Client: Which surface of the target, a DUF465 domain-containing protein from Acinetobacter sp. 2JN-4, does this nanobody cover?
Target: MNLRDQFCIEPNDTIDKLLDEQKQLDSEILSLREEIDIYDELKRCYPDLQFKIEQLKIIQNHKLDYLRNKLKALNSLSKYVSD
Starting nanobody: QVQLQESGGGLVQAGGSLRLSCAASGQTSNIAIMGWFRQAPGKEREFVALINLRSGDTYYADSVQGRFTISRDNAETTVYLQMNSLKPEDTAVYYCAAVALRPGPPPGAKLYWGQGTQVTVSS

The two are predicted to dock like this:
């Protein structure tokens, strides 16, 4: 009788965690994109803050690029481990 | 590290023109925004113009719209402020500013300032 095989549920748990992280990241990316789209309207409403709003927009776009690259890496890993 | 050097300030009669330059040096490849601010005596520093170096988009304060033009030299990280139809209320110290992106994690940015150049518009 080999009971050790019953404790190795690692592939399903790992894949489920990977999928959950991808879903969480998708949601974060969408939310950030929606925020960034609003900044152009804010620049029109607050002309004296145009530099600060553009600065914030650039910073948030930089963060968005990082999150997209992270999602890309997770997708590649998910495909690789599904062979 | 980024250093900003303004030039082109001076004394000019109302209705005249000046062209300011801001040369960036050091680690300039990550600069994403450059722009101009000004500060008149006894007043707060105010936004004048900016250019997004990635998109080419430009933005101006209402008080200078149509009279000032910000532009860039693609060969060097240098921006210009062409100031036309100058008025005495444009008298101020003009400061160059730059926002440089820093890679993550976490992604960040740093704001750099020049030392300023005096513009005086006489009536």
């Amino acid at each position: 009788m080999n009971l050790r095989d019953q404790f190795c549920i690692e592939p399903n748990d790992t894949i489920d965690k990977l999928l959950d992280e991808q879903k969480q990241l998708d949601s974060e990316i969408l939310s950030l994109r929606e925020e960034i789209d609003i900044y152009d309207e804010l620049k029109r409403c607050y002309p004296d803050l145009q530099f600060k709003i553009e600065q914030l927009k650039i910073i948030q776009n930089h963060k968005l690029d990082y999150l997209r690259n992270k999602l890309k890496a997770l997708n590649s890993l998910s495909k690789y481990v599904s062979d | 590290q980024v250093q900003l050097q303004e030039s082109g300030g001076g004394l000019v009669q109302a209705g005249g023109s000046l062209r300011l330059s801001c040369a960036a040096s050091g680690q300039t490849s990550n600069i994403a925004i450059m722009g101009w601010f000004r500060q008149a005596p006894g007043k707060e520093r105010e936004f004048v113009a900016l250019i997004n170096l990635r998109s080419g988009d430009t933005y101006y304060a209402d008080s200078v719209q149509g009279r000032f033009t910000i532009s860039r030299d693609n060969a060097e990280t240098t921006v210009y402020l062409q100031m036309n139809s100058l008025k005495p209320e444009d008298t101020a110290v003009y400061y160059c500013a730059a926002v440089a992106l820093r890679p993550g994690p976490p992604p960040g940015a740093k704001l750099y300032w020049g030392q300023g150049t005096q513009v005086t518009v006489s009536s």

Consultant: A mostly helical stretch in the target's second half, mixing greasy and polar side chains. Every structure and outcome here is computed rather than measured. Numbering is sequential along each chain, with no antibody scheme.

Client: The first candidate changes the nanobody's CDR3: Leu101 to Gly, Pro103 to Gly and Gly108 to Met. The start has no reliable pose, so their contacts are unknown. Does it hold on as well?

Consultant: No, it is predicted to hold less well. Its placement is also uncertain, though the glycines may loosen the loop.

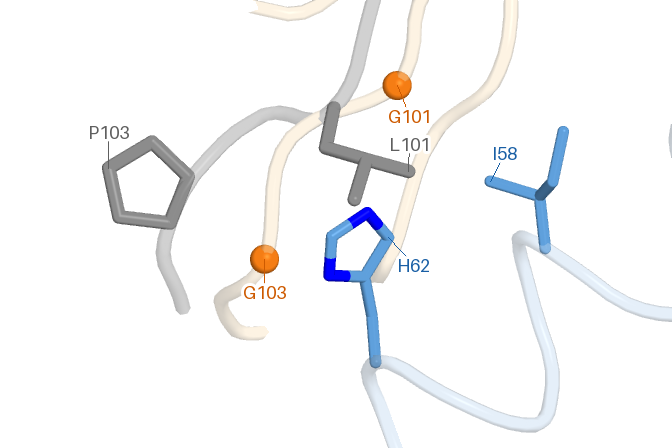
Leu101 to Gly and Pro103 to Gly near target Ile58 and His62, with old side chains gray, new ones orange and target residues blue. These views use one predicted model apiece and draw its polar contacts as dashes; some don't hold up in repeat predictions, and the text doesn't count them.

Client: Do Ala32 to Phe in CDR1 and Leu50 to Phe in CDR2, also without known contacts, compromise binding?

Consultant: No, predicted binding roughly matches the start, which remains the current lead. The added rings bring no settled pose.

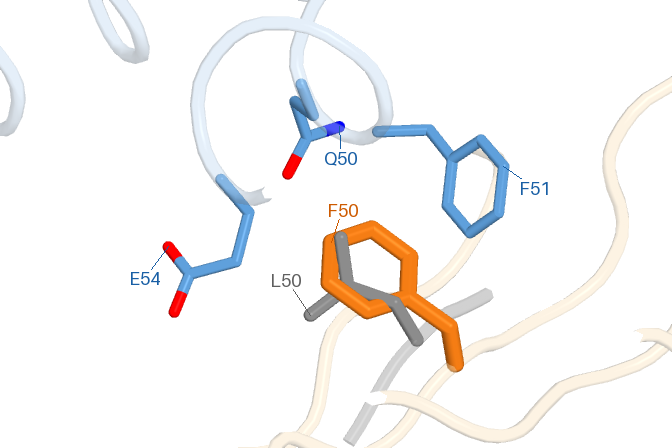
Leu50 to Phe near target Gln50, Phe51 and Glu54.

Client: Might Ala97 to Pro with Arg102 to Ile, both in the unplaced CDR3, bind more poorly?

Consultant: No, the prediction is better binding, and this becomes the current lead. A pose emerges, with Pro97 against target Phe51 and Ile102's backbone hydrogen-bonded to target His62. Proline may brace the loop's base, but either mutation could be responsible.

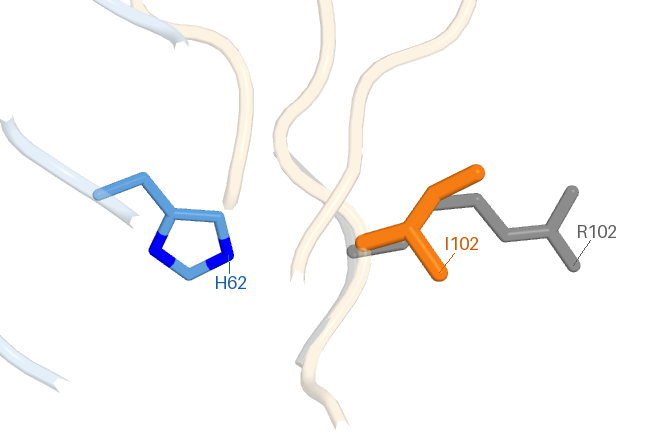
Arg102 to Ile beside target His62.

Client: Next come Leu50 to Met, Leu101 to Ala, Pro105 to Arg and Leu111 to Gly. On the target, Leu50 touches Gln50, Phe51 and Glu54; Leu101, Ile58 and His62; Pro105, Tyr66; and Leu111, Phe51. Is binding gained or reduced?

Consultant: Sharply reduced in the prediction, with no dependable pose. Removing three leucines probably strips away too much hydrophobic contact.

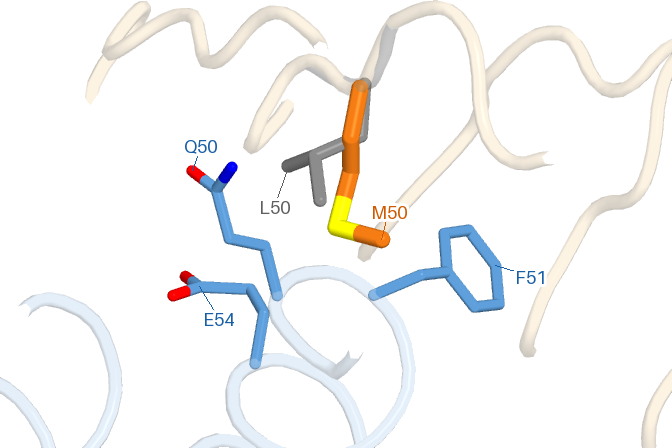
Leu50 to Met, laid onto the earlier pose, with target Gln50, Phe51 and Glu54.

Client: Take Leu101 to Val and Ala109 to Asn. Leu101 meets target Ile58 and His62, and Ala109 target Ile59. Better, worse or a tie?

Consultant: Worse, as modelled, and the pose becomes uncertain. Valine may fall short, while polar asparagine may suit an isoleucine neighbor poorly.

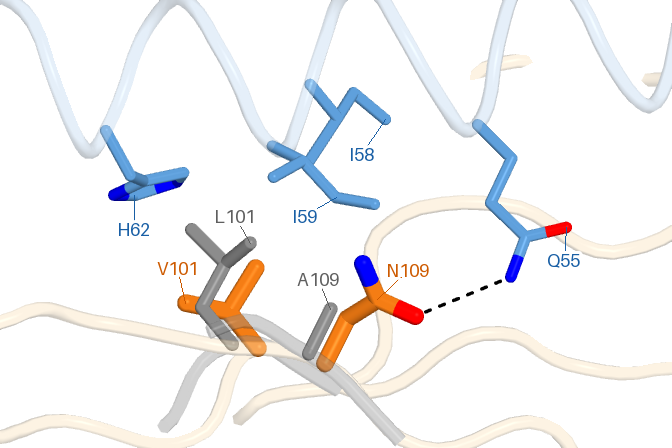
Leu101 to Val and Ala109 to Asn near target Gln55, Ile58, Ile59 and His62.

Client: Now Ile33 to Tyr, Pro97 to Met, Leu101 to Trp and Pro107 to Thr. Ile33 lies against target Phe51, Glu54, Gln55 and Ile58, and Pro107 against target His62, Lys63 and Tyr66; the others touch as before. Does the grip last?

Consultant: No, the predicted grip is far weaker, with no clear placement. The large aromatics may crowd the helix.

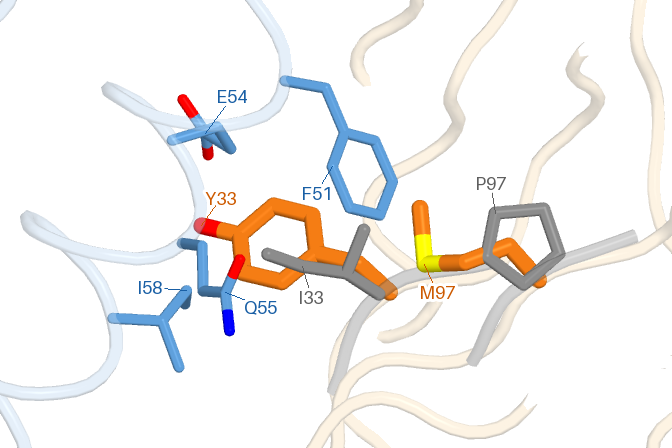
Ile33 to Tyr and Pro97 to Met, overlaid on the earlier pose, with target Phe51, Glu54, Gln55 and Ile58.

Client: Do Tyr59 to Trp, Pro97 to Thr, Leu101 to Lys and Ala109 to Lys compromise binding? Tyr59 touches and hydrogen-bonds to target Lys43; the rest meet target Phe51, Ile58, His62 and Ile59.

Consultant: Yes, severely, by the prediction, and no trustworthy pose remains. Lysines beside the target's isoleucines plausibly pay a price for burying charge.

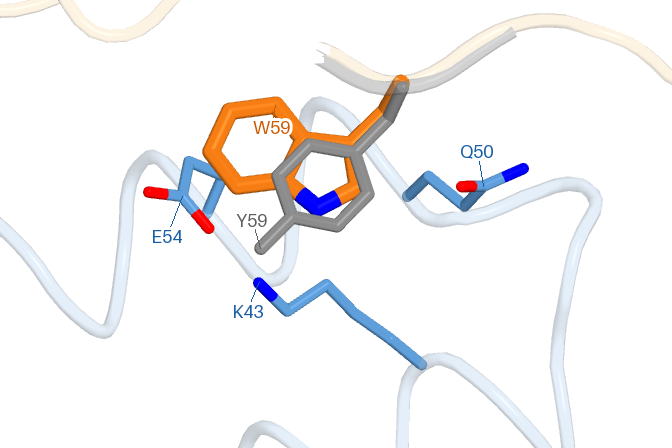
Tyr59 to Trp, laid onto the earlier pose, with target Lys43, Gln50 and Glu54.

Client: Gly108 grazes target His62, and Leu111 rests on target Phe51. Might Gly108 to Arg with Leu111 to Tyr bind more poorly?

Consultant: Yes, much poorer binding is expected. The pose is unresolved; perhaps there is no room for the added bulk.

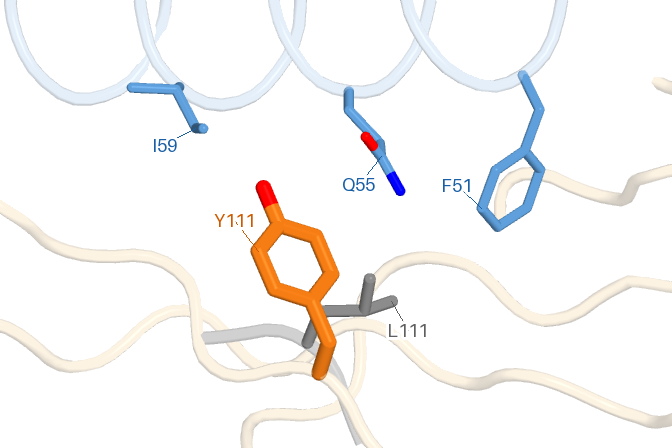
Leu111 to Tyr near target Phe51, Gln55 and Ile59.

Client: Consider Leu50 to Asn, Tyr59 to Trp, Ile102 to Leu and Pro103 to Leu. Leu50 covers target Gln50, Phe51 and Glu54, Tyr59 bonds to target Lys43, Ile102's backbone bonds to target His62, and Pro103 brushes that histidine. Gained or reduced?

Consultant: Predicted binding is reduced, without a firm pose. Asparagine may cover the target's phenylalanine poorly, and tryptophan lacks tyrosine's hydroxyl.

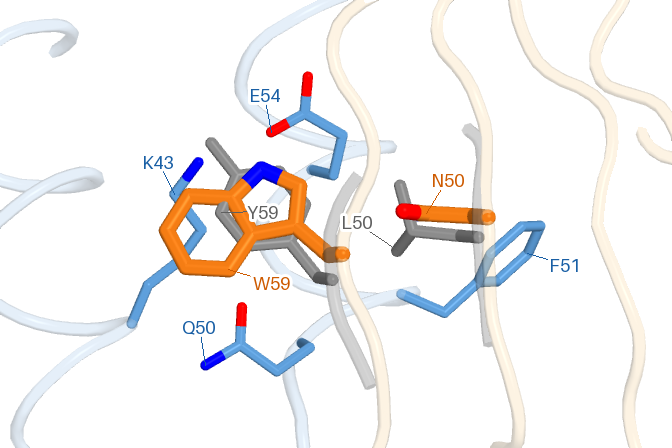
Tyr59 to Trp and Leu50 to Asn near target Lys43, Gln50, Phe51 and Glu54.

Client: How would you tag Leu50 to Asp, Val99 to Pro, Ile102 to His and Pro107 to Leu? Val99 touches target Phe51 and Gln55; the others keep the partners already described.

Consultant: Worse, in the model, with contacts undetermined. Aspartate near target Glu54 could cause repulsion, and proline might bend CDR3.

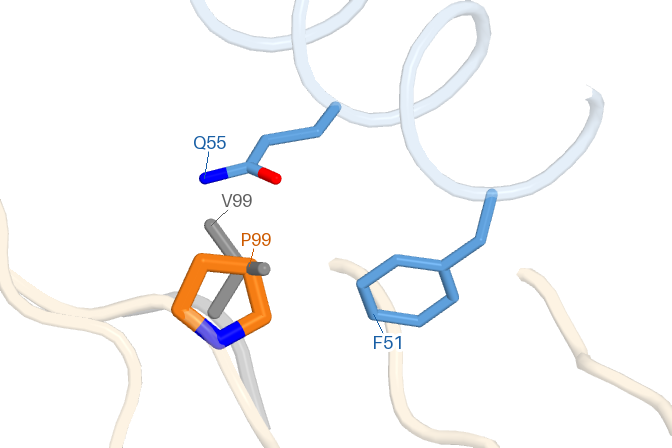
Val99 to Pro, overlaid on the earlier pose, with target Phe51 and Gln55.

Client: Then Ile33 to Leu, Val99 to Ser and Pro107 to Gly. Together the old residues span target Phe51, Glu54, Gln55, Ile58, His62, Lys63 and Tyr66. Does it hold on as well?

Consultant: Yes, it is predicted to hold even better, and becomes the current lead. Leu33 keeps isoleucine's partners. Ser99 only skims target Gln55 and Ile58, Gly107 skims target Ile59, and Ile102 loses its backbone bond. These contacts don't explain the gain.

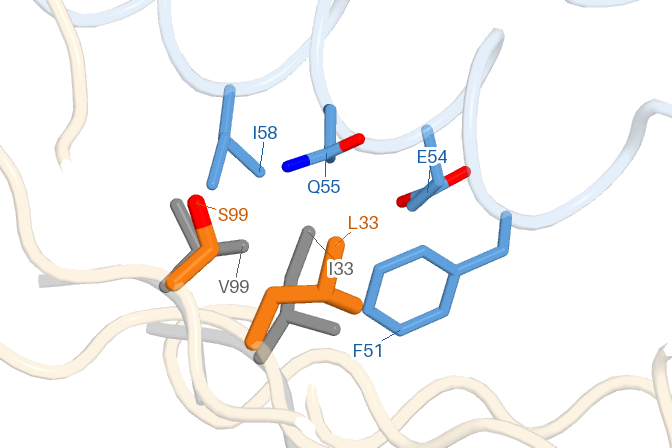
Ile33 to Leu and Val99 to Ser with target Phe51, Glu54, Gln55 and Ile58.

Client: Pro103 brushes target His62, and Pro106 has no lasting contact. Do Pro103 to Arg and Pro106 to Ala compromise binding?

Consultant: Yes, predicted binding suffers. Their own contacts hardly change, but the nanobody's Tyr60 loses its backbone hydrogen bond to target Gln50. The prolines may support binding through loop shape.

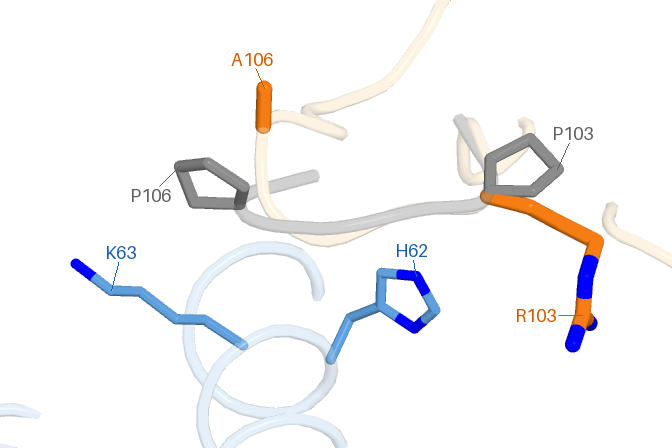
Pro103 to Arg and Pro106 to Ala near target His62 and Lys63.

Client: Next are Ser55 to Asp, Tyr59 to Asn, Pro105 to Ser and Leu111 to His. Ser55 has no stable partner; the others meet target Lys43, Tyr66 and Phe51 respectively. Might binding be poorer?

Consultant: No, far better binding is expected, making this the current lead. Asp55 forms a salt bridge with target Lys57, despite the like charge of target Glu54 nearby. Asn59 keeps a hydrogen bond to target Lys43, and His111 leans on target Gln55. The backbones of Ser105 and Ile102 bond to target His62, while Pro106 reaches target Tyr66. The added polar pairing probably helps, though no mutation is isolated.

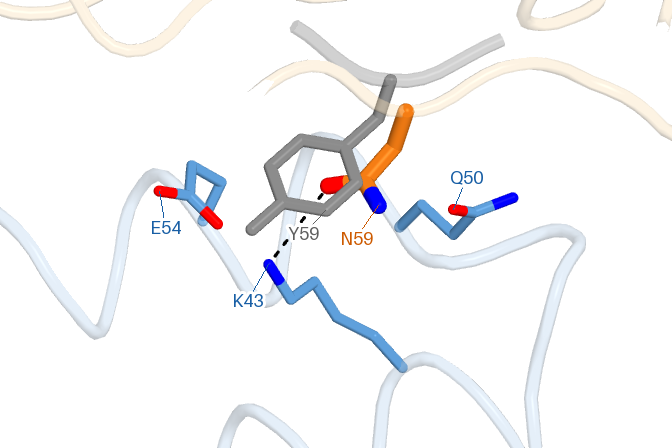
Tyr59 to Asn with target Lys43, Gln50 and Glu54.

Client: Pro103 now has no regular contact, and His111 touches target Gln55. Is binding gained or reduced with Pro103 to Tyr and His111 to Leu?

Consultant: Reduced, the model says. Leu111 returns to target Phe51, Tyr103 finds no partner, and Ile102's backbone bond disappears. Either mutation might shift the loop.

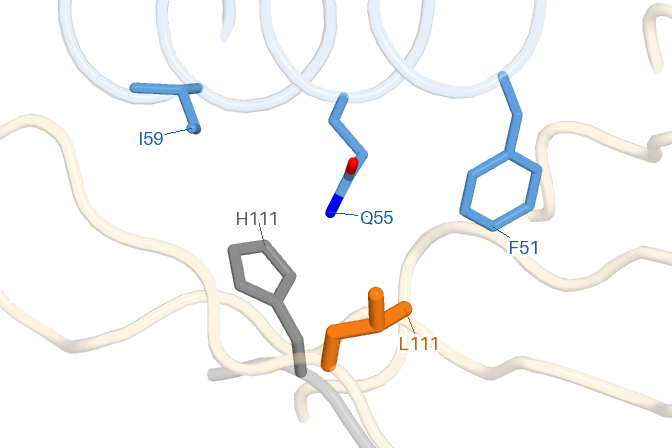
His111 to Leu with target Phe51, Gln55 and Ile59.

Client: Tag Leu33 to Pro, Asp57 to Glu, Ser99 to Asp and Leu101 to Met. The leucines flank target Ile58, Ser99 now hydrogen-bonds to target Gln55, and Asp57 has no consistent partner.

Consultant: Far worse, as predicted, with no credible pose. Proline may distort CDR1, and aspartate may bring charge too near the hydrophobic patch.

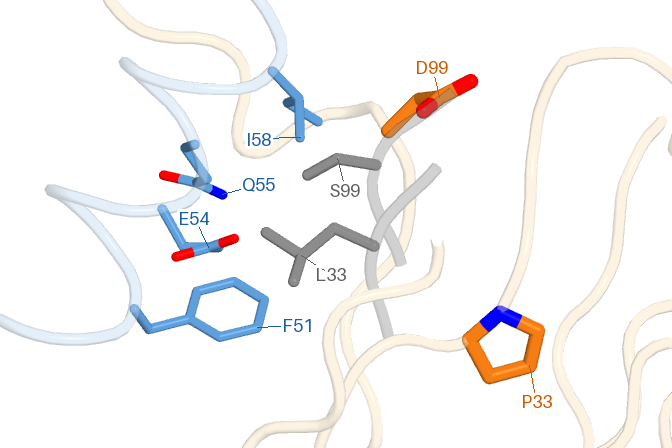
Leu33 to Pro and Ser99 to Asp, laid onto the earlier pose, with target Phe51, Glu54, Gln55 and Ile58.

Client: Asn52 hydrogen-bonds to target Glu54, Pro97 touches target Phe51, and Ser105's backbone bonds to target His62. Does the hold survive Asn52 to Pro, Pro97 to Tyr and Ser105 to Gln?

Consultant: No, the computed hold is much weaker and the placement unclear. Proline cannot donate asparagine's hydrogen bond, and tyrosine may overfill position 97.

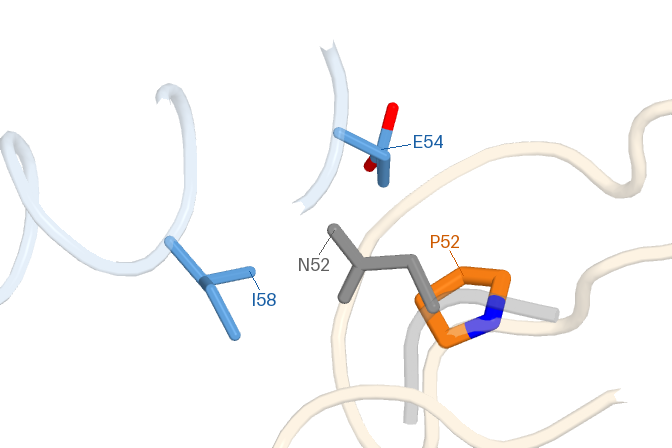
Asn52 to Pro, overlaid on the earlier pose, with target Glu54 and Ile58.

Client: Do Leu33 to Tyr, Leu50 to Ile, Ser105 to Tyr and Gly107 to Phe compromise binding? Both leucines touch target Phe51 and Glu54, Ser105 bonds to target His62, and Gly107 grazes target Ile59, His62 and Lys63.

Consultant: Yes, predicted binding falls steeply, leaving no reliable pose. Three new rings probably crowd the interface.

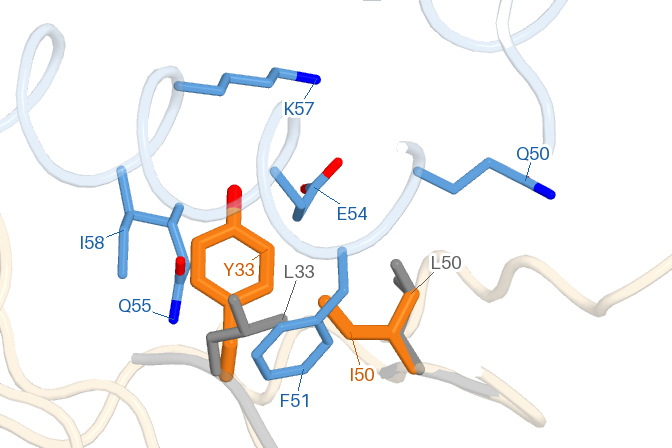
Leu33 to Tyr and Leu50 to Ile, laid onto the earlier pose, with target Gln50, Phe51, Glu54, Gln55, Lys57 and Ile58.

Client: Which design comes out best overall?

Consultant: The one carrying Ile33 to Leu, Ser55 to Asp, Tyr59 to Asn, Ala97 to Pro, Val99 to Ser, Arg102 to Ile, Pro105 to Ser, Pro107 to Gly and Leu111 to His. It is predicted to bind far better than the start, with moderate confidence in its interface.
Final nanobody: QVQLQESGGGLVQAGGSLRLSCAASGQTSNIALMGWFRQAPGKEREFVALINLRDGDTNYADSVQGRFTISRDNAETTVYLQMNSLKPEDTAVYYCPASALIPGSPGGAKHYWGQGTQVTVSS

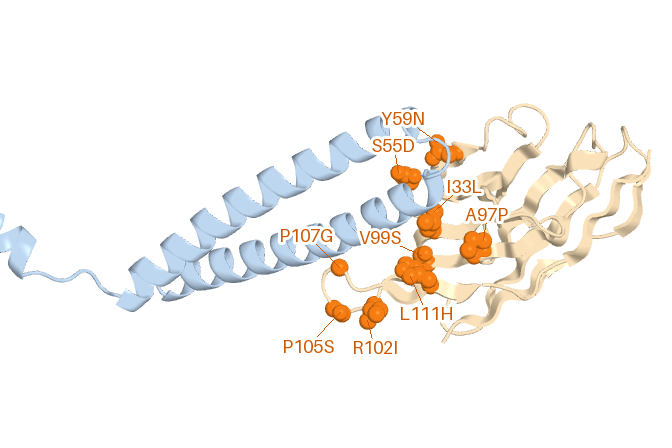
The final complex, with the target pale blue, the binder pale orange and side chains that differ from the start as orange spheres.

Client: What does this target want from a binder?

Consultant: The predictions favor hydrophobic cover for target Phe51, Ile58 and Ile59. The nanobody supplies compact Ala32, Leu33, Leu50, Pro97, Leu101 and Ala109, plus framework Phe37 and Phe47.

Around that, they favor polar partners: Asn59 for target Lys43, Asn52 for target Glu54, Asp55 for target Lys57, and Ser99 and His111 for target Gln55. Nanobody backbone bonds engage target Gln50 and His62, and Pro106 covers target Tyr66.

They disfavor charge beside the hydrophobic patch, bulky rings at nanobody positions 33, 97 and 101, and replacing Leu101 or Pro103. Since mutations always come in groups here, each single-position preference remains an inference.